Design review of a minibinder against UPF0102 protein E7326_03090

The target is UPF0102 protein E7326_03090, from Clostridia.

Target sequence: MSGSDIVRVGLLGEMIALAALRRKGMKLVCRRYRGGSGEIDLVMQDGKTLVFTEVKYRPMGRVGDGLHAVMQDKRRRLRSAAAHYLAAHPGQLADVRFDCVEVTRAGIRHVKNAF

Starting minibinder sequence: MSEEERIGARFARLVRDGLAVLLEEGAEKETALRMFEEHNKGALVDPKKYEKEFRKDVKKVLKRRAARQ

Predicted structure:
């Protein structure tokens, strides 16, 4: 991947979220997993729990401004990609969770079980 | 320090943390420095102070990255 591809604004938001989740003790499994009808921004491990994470980067917004977006379709697509991930990694003994991380100028909001 | 200054300083730290990850994954030094400046424009009372700290972060990350290769 070239350096110019790395500087995309959406990528920075994901890296900010990743750094924050790592500080909480979570470990990265993979980024931008595509499967089923969707894509997962971050697949993280939180102890024995596999966490499928959506990142919202709103540097000009306030915390919470983007949480009321149309979530029904996003939830379905995220769960479809997660099901595809789990099918591709059989035999893994893990609880699963769907989280959202919102990054704004005011800070980070990590919402567990957001989907 | 005002509330706006506190918010700006905290956001600058979040951007530093994210850019450190980008650098670990192979981003160019000058790209990371440019992104730092762009994302903190207008938000900081003393931007040169935070740039100096970020340049120290960059040096640490690049040294660590070289040792892994």
């Amino acid at each position: 991947m070239s350096g110019s591809d790395i500087v995309r604004v959406g990528l920075l938001g994901e890296m900010i979220a990743l750094a924050a989740l790592r500080r909480k003790g979570m470990k990265l499994v993979c980024r931008r997993y595509r499967g089923g009808s969707g894509e997962i921004d971050l697949v993280m491990q939180d102890g024995k729990t596999l966490v499928f994470t959506e990142v919202k980067y709103r540097p000009m917004g306030r915390v919470g401004d983007g949480l009321h977006a149309v979530m029904q379709d996003k939830r379905r697509r995220l769960r479809s990609a997660a099901a595809h991930y789990l099918a591709a990694h059989p035999g893994q003994l893990a609880d699963v969770r769907f989280d959202c991380v919102e990054v704004t100028r005011a800070g980070i909001r990590h919402v567990k079980n957001a989907f | 320090m005002s509330e706006e200054e506190r918010i700006g300083a905290r956001f600058a730290r979040l951007v530093r943390d994210g850019l450190a990850v980008l650098l670990e994954e192979g981003a160019e030094k000058e790209t990371a420095l440019r992104m730092f400046e762009e994302h903190n424009k207008g938000a900081l009372v003393d931007p040169k102070k935070y740039e100096k700290e970020f340049r120290k972060d960059v040096k640490k990350v690049l040294k660590r990255r070289a040792a892994r290769q």

All structures and changes in binding described here are computed predictions, not measurements.

The first variant makes the change E25M in helix 1 of the starting binder, where the glutamate forms a salt bridge with target R31. The change is predicted to stabilize the complex. Methionine lies against both R31 and M15 of the target, and binder V21 gains contact with target L18, so nonpolar packing may be worth more here than the ion pair. This design becomes the template, meaning the best so far and the base for further changes.

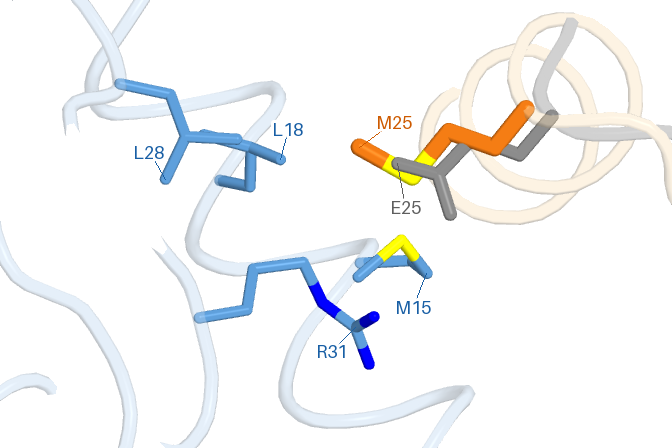
E25M beside target M15, L18, L28 and R31, with the old side chain gray, the new one orange and target residues blue. In every panel, a dashed line is a polar contact in that particular model; some don't hold up in repeat predictions, and the text doesn't count them.

F11N replaces a helix 1 phenylalanine that rests on target T104 and R105. Computed binding goes down sharply. Asparagine still touches R105 and hydrogen bonds to its backbone, but loses T104. The new bond apparently cannot make up for the broad surface of the ring, and F11 stays.

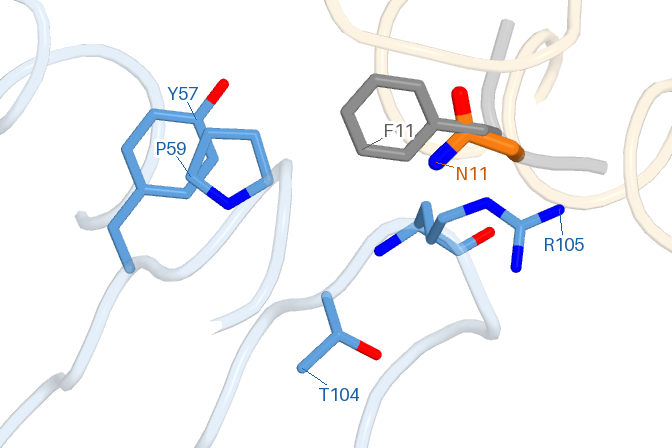
F11N with target Y57, P59, T104 and R105.

In helix 2, M35L alters a residue that contacts target L12. The variant is a poorer predicted binder and is set aside. Leucine finds no lasting contact with the target, and binder V21 loses target L18. Both side chains are hydrophobic, so the difference probably lies in the longer reach and flexibility of methionine.

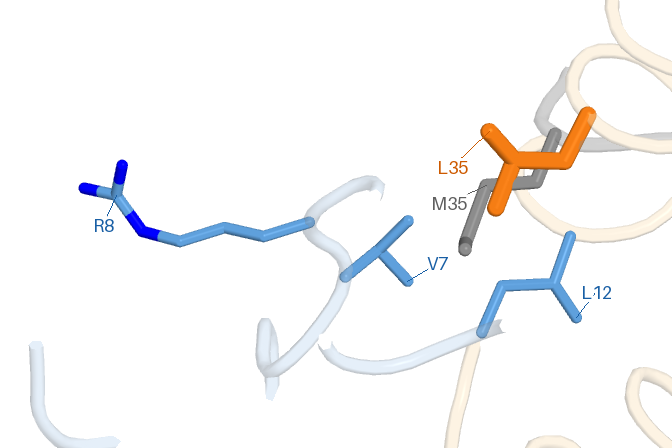
M35L near target V7, R8 and L12.

L14N puts an amide in place of a helix 1 leucine that sits against target G107 and I108. Computed binding is essentially unchanged, and the template keeps leucine. Asparagine holds on to I108 while giving up G107, which suggests that this site can accept a neutral polar residue of similar size.

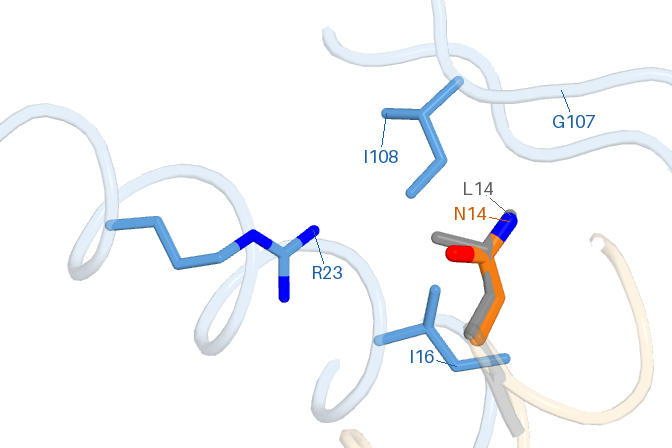
L14N among target I16, R23, G107 and I108.

Binder V21, in helix 1, touches M15, L18 and A19 on a target helix, and the next variant carries V21Y. This is predicted to destabilize the complex greatly, so valine remains. Tyrosine keeps M15 and A19 and hydrogen bonds to target R22, but loses L18, while binder L14 comes away from target G107. The ring may be too large for a spot where the two helices meet closely.

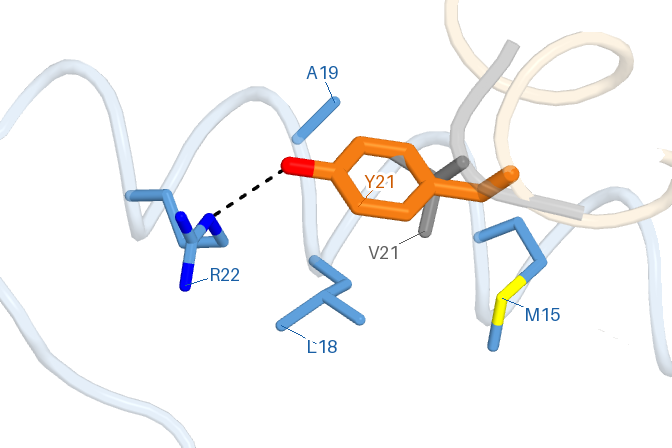
V21Y facing target M15, L18, A19 and R22.

L14E and A43W come together, replacing the leucine on target G107 and I108 and a helix 2 alanine that only grazes target M60 and R105. The result is a much poorer predicted binder, and neither change is kept. The binder cannot be placed reliably on the target, so there are no new contacts to read. A charge on a nonpolar patch, crowding by tryptophan, or both could be responsible.

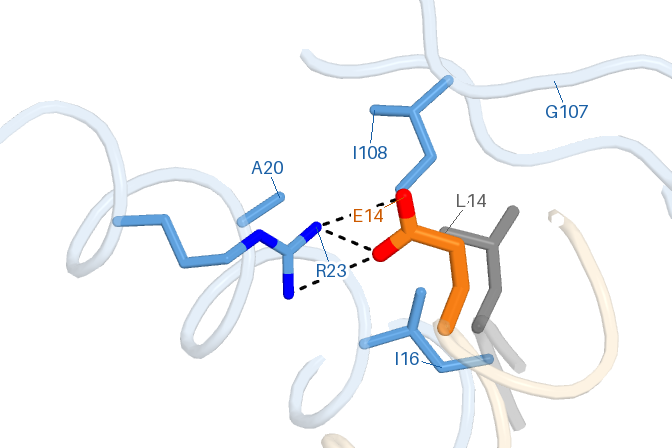
L14E with target I16, A20, R23, G107 and I108.

Another variant pairs V21M with M35E. In the template, the valine contacts target M15, L18 and A19, and the methionine contacts target L12. Computed binding goes down, and the pair is dropped. Binder M21 keeps the valine's partners, whereas E35 touches target V7 instead of L12. The binder shifts, bringing its L14 onto target I16 and its L22 onto target I6 and L12. Losing methionine at 35 is a plausible cause, given M35L, but the two changes are not separated.

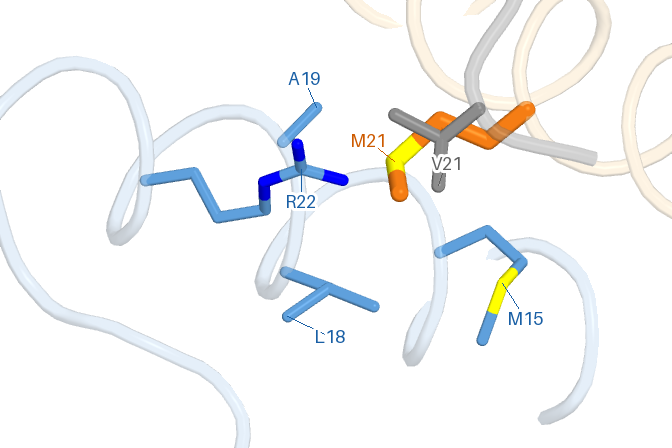
V21M alongside target M15, L18, A19 and R22.

L14E is next combined with R34F. The leucine lies on target G107 and I108, while the helix 2 arginine has no persistent partner on the target. Together they are predicted to destabilize the complex severely, and the template stands. Again no trustworthy binding arrangement emerges. Glutamate at 14 is common to both such variants, and asparagine there is tolerated, so suspicion falls on the charge, although L14E is never tested alone.

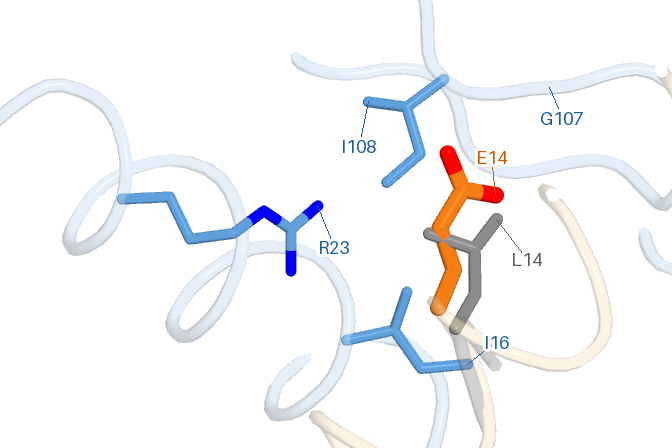
L14E next to target I16, R23, G107 and I108.

R34K exchanges the same arginine, which makes no regular target contact, for another positive residue. The variant is neither a better nor a poorer predicted binder, and it is not adopted. Lysine also stays clear of the target, as might be expected of a conservative change outside the contact surface.

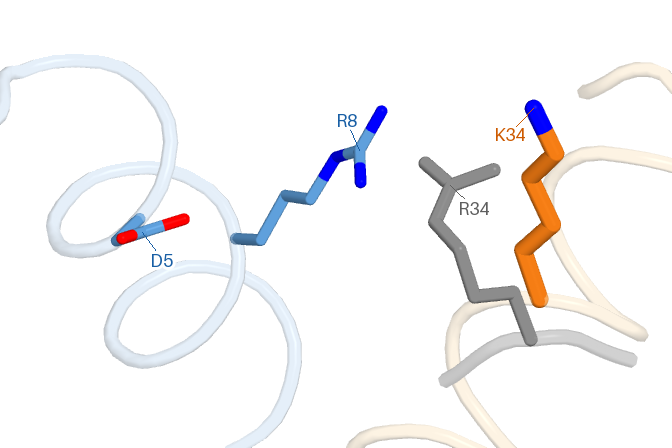
R34K with target D5 and R8.

M25E with R34K restores the starting glutamate where methionine touches target M15 and R31, and repeats the swap at the noncontacting arginine. Computed binding goes down. The salt bridge to R31 returns, but the M15 contact goes, binder V21 loses target L18, and binder H39 loses its hydrogen bond to target Y57. Since R34K alone makes little difference, the reversal at 25 is the likely cause, in agreement with the first variant. The template keeps M25.

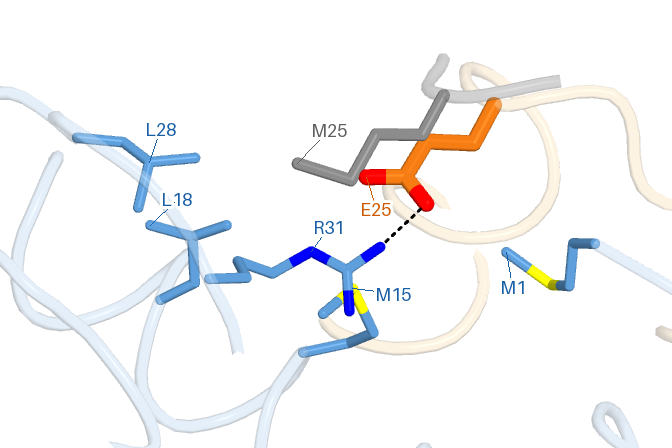
M25E near target M15, L18, L28 and R31.

T31W places a large aromatic side chain at a helix 2 position where threonine has no settled contact with the target. It gives a poorer predicted binder and is not carried forward. Tryptophan reaches target V7, but the binder moves, with its L22 gaining target L12 and its M25 leaving target M15. Making room for the ring seems to cost more than the added contact returns.

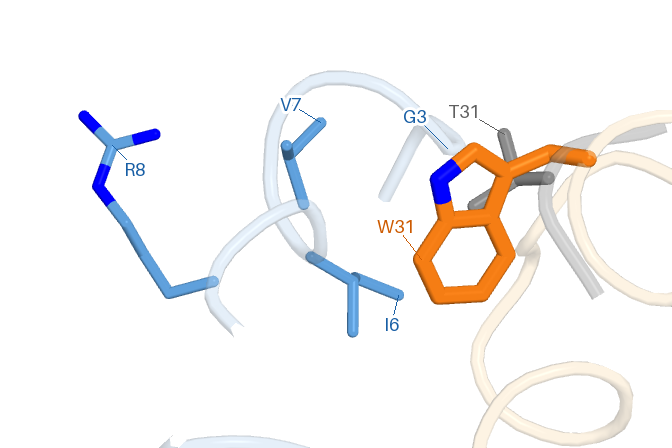
T31W beside target G3, I6, V7 and R8.

G42E changes a helix 2 glycine that just brushes target M60. Computed binding goes up, and the variant becomes the template, now holding E25M and G42E. Glutamate itself makes only the same faint contact, so its own interactions do not explain the gain. Nearby, however, binder L44 settles against M60 and forms a backbone hydrogen bond to target R105. Replacing a flexible glycine may steady the end of the helix and position the following loop.

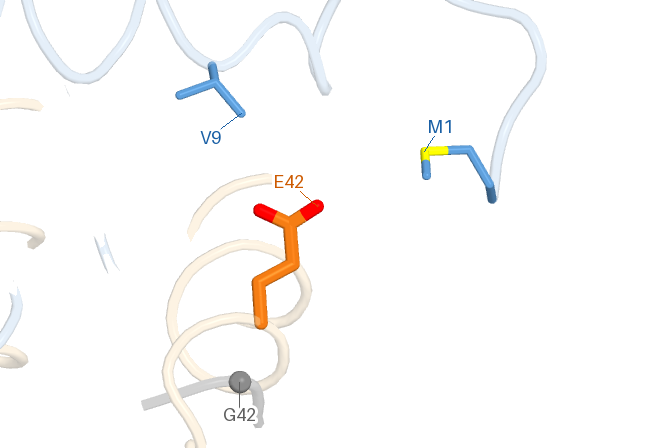
G42E with target M1 and V9.

F11L substitutes leucine for the ring that, in this template, contacts target P59, T104 and R105. The change is predicted to destabilize the complex strongly and is discarded. Leucine retains only R105. Binder H39 also loses its packing and hydrogen bond with target Y57, and binder A43 loses its backbone hydrogen bond to R105. Taken with F11N, this suggests that hydrophobicity is not enough, and that the ring's size and shape support neighboring contacts too.

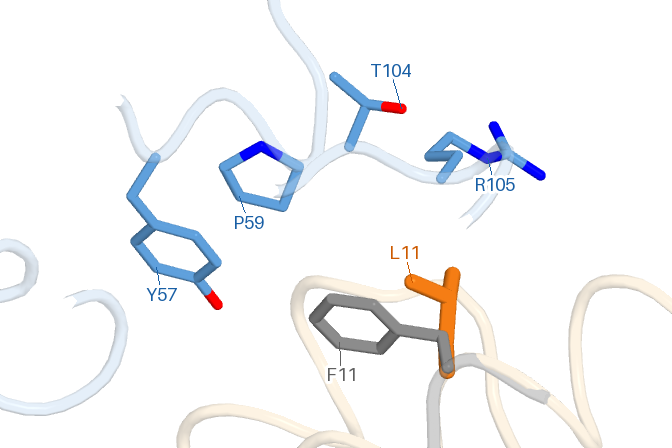
F11L among target Y57, P59, T104 and R105.

F11Q and V15E alter two helix 1 residues, the phenylalanine on target P59, T104 and R105 and a valine on target L12. Computed binding goes down steeply, leaving the template as it is. The prediction offers no dependable placement of the binder. Loss of the ring could be sufficient, judging by the other changes at 11, and a charge beside the target leucine may add to the penalty.

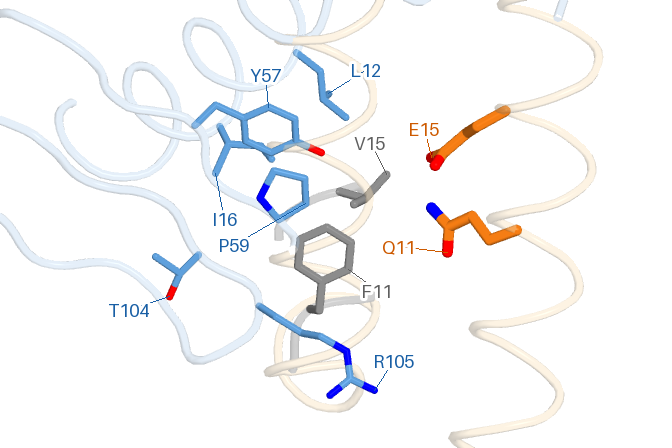
F11Q and V15E laid onto the earlier design's pose, with target L12, I16, Y57, P59, T104 and R105.

Also in helix 1, E4P and L19Y replace a glutamate salt-bridged to target R105 and a leucine touching target L12. This variant is a far poorer predicted binder and is not kept. Proline makes no sustained target contact, while tyrosine stays on L12. Binder R10 loses its hydrogen bond to the target A106 backbone, and binder H39 and A43 lose packing against target Y57 and R105, respectively. The missing salt bridge, proline's disturbance of the helix and tyrosine's bulk could each contribute.

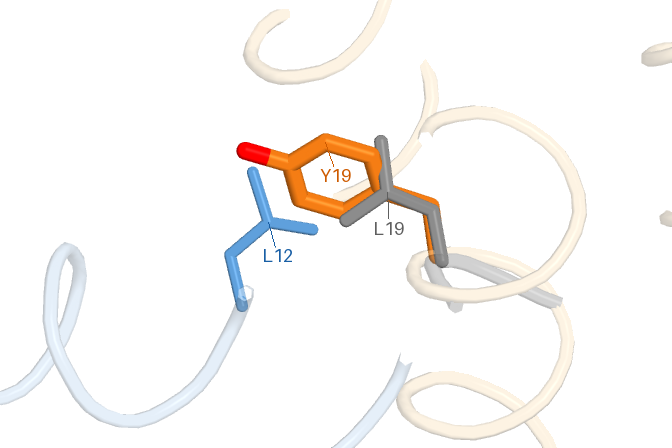
L19Y next to target L12.

R10S and L14I change the arginine that hydrogen bonds to the backbone of target A106 and the leucine now lying against target I16, G107 and I108. Computed binding holds about level, and the template is retained. Isoleucine preserves the leucine's contacts, serine does not engage the target, and the backbone hydrogen bond from binder L44 to target R105 disappears. These hydrogen bonds appear dispensable, unless isoleucine offsets their loss.

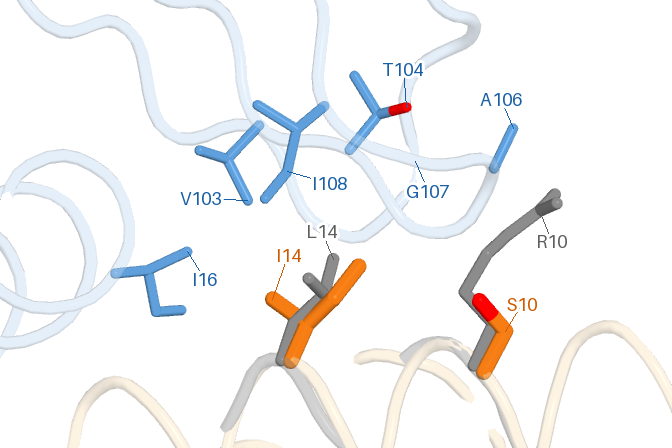
L14I and R10S with target I16, V103, T104, A106, G107 and I108.

H39G and L44G remove two side chains. The helix 2 histidine contacts target L12 and Y57 and hydrogen bonds to the latter, while the loop leucine rests on target M60 and bonds through its backbone to target R105. The pair is predicted to stabilize the complex, and both changes enter the template. The glycines only skim those partners. Binder M35 gains packing against target L11 and L12, while binder V21 and M25 lose target M15 and binder A43 loses its packing on R105. The contacts do not readily explain the gain. Less bulk may let helix 2 sit more comfortably, but neither change can be credited alone.

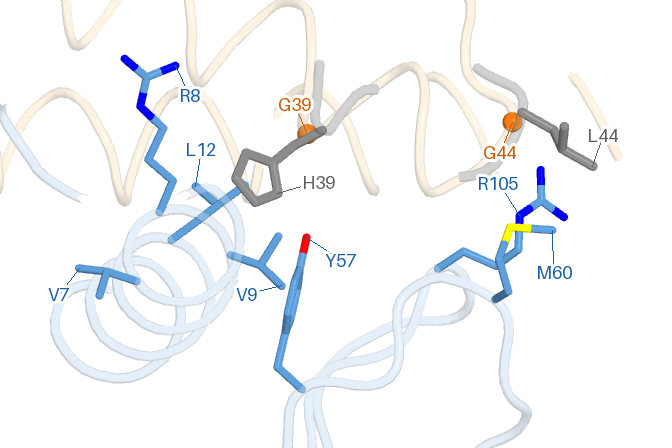
H39G and L44G near target V9, L12, Y57, M60 and R105.

D17T and G39Q alter residues with only glancing contacts, the helix 1 aspartate with target A19 and the glycine with target L12 and Y57. Computed binding goes down, so neither is adopted. Threonine lightly touches target A19 and R23, while glutamine lies against target V9, L12 and Y57 and hydrogen bonds to Y57. Binder F11, L14 and V21 gain target P59, I16 and M15, respectively, but V21 loses target L18 and A19, and the salt bridge from binder E24 to target R22 breaks. Refilling position 39 may ease the far end of helix 1 off the target, though D17T could also be responsible.

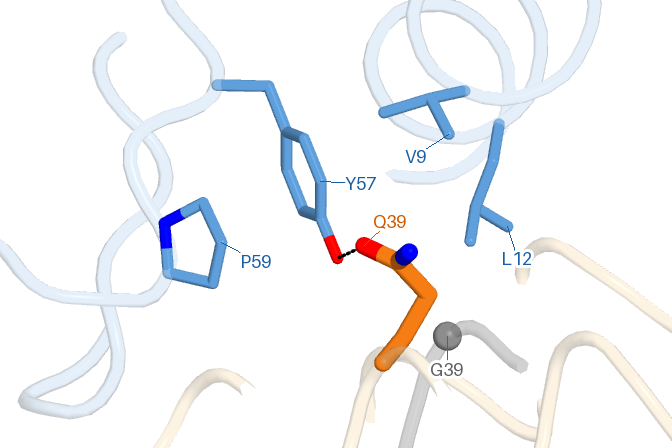
G39Q facing target V9, L12, Y57 and P59.

The best design overall carries E25M, H39G, G42E and L44G. It is a far better predicted binder than the starting design, and its interface is modelled with confidence.

Final sequence: MSEEERIGARFARLVRDGLAVLLEMGAEKETALRMFEEGNKEAGVDPKKYEKEFRKDVKKVLKRRAARQ

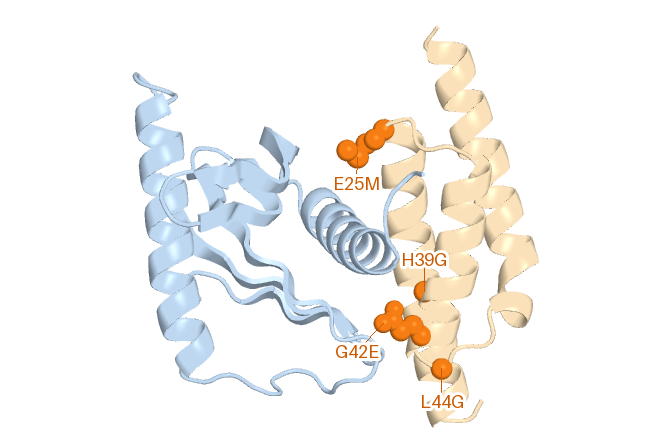
The whole final complex, with the target pale blue, the binder pale orange and side chains that differ from the start as orange spheres.

For this target, the predictions favor a nonpolar binder face bordered by polar contacts. The clearest preference is for phenylalanine at binder position 11, against target T104 and R105. Along the target helix, binder L19 covers L12, binder L22 covers L11 and M15, and a compact valine at 21 meets target L18 and A19. Methionine is preferred at 35, reaching target L11 and L12. Position 14, by target G107 and I108, accepts the uncharged leucine, isoleucine or asparagine. Methionine is favored over glutamate at 25 where they are compared, although it is not among the final interface contacts.

Around that face, binder E4, E24 and E38 form salt bridges with target R105, R22 and R8, respectively, though none is tested alone. Near the end of helix 2, the predictions favor glutamate at 42, which finally lies against target V9 and P59, and glycines at 39 and 44 as a pair, with binder A43 touching P59 and bonding through its backbone to R105. They argue against replacing F11 or M35, against large rings at 21 or 31, and probably against negative charge at 14. An added hydrogen bond is no assurance of better predicted binding when existing nonpolar packing is lost along the way.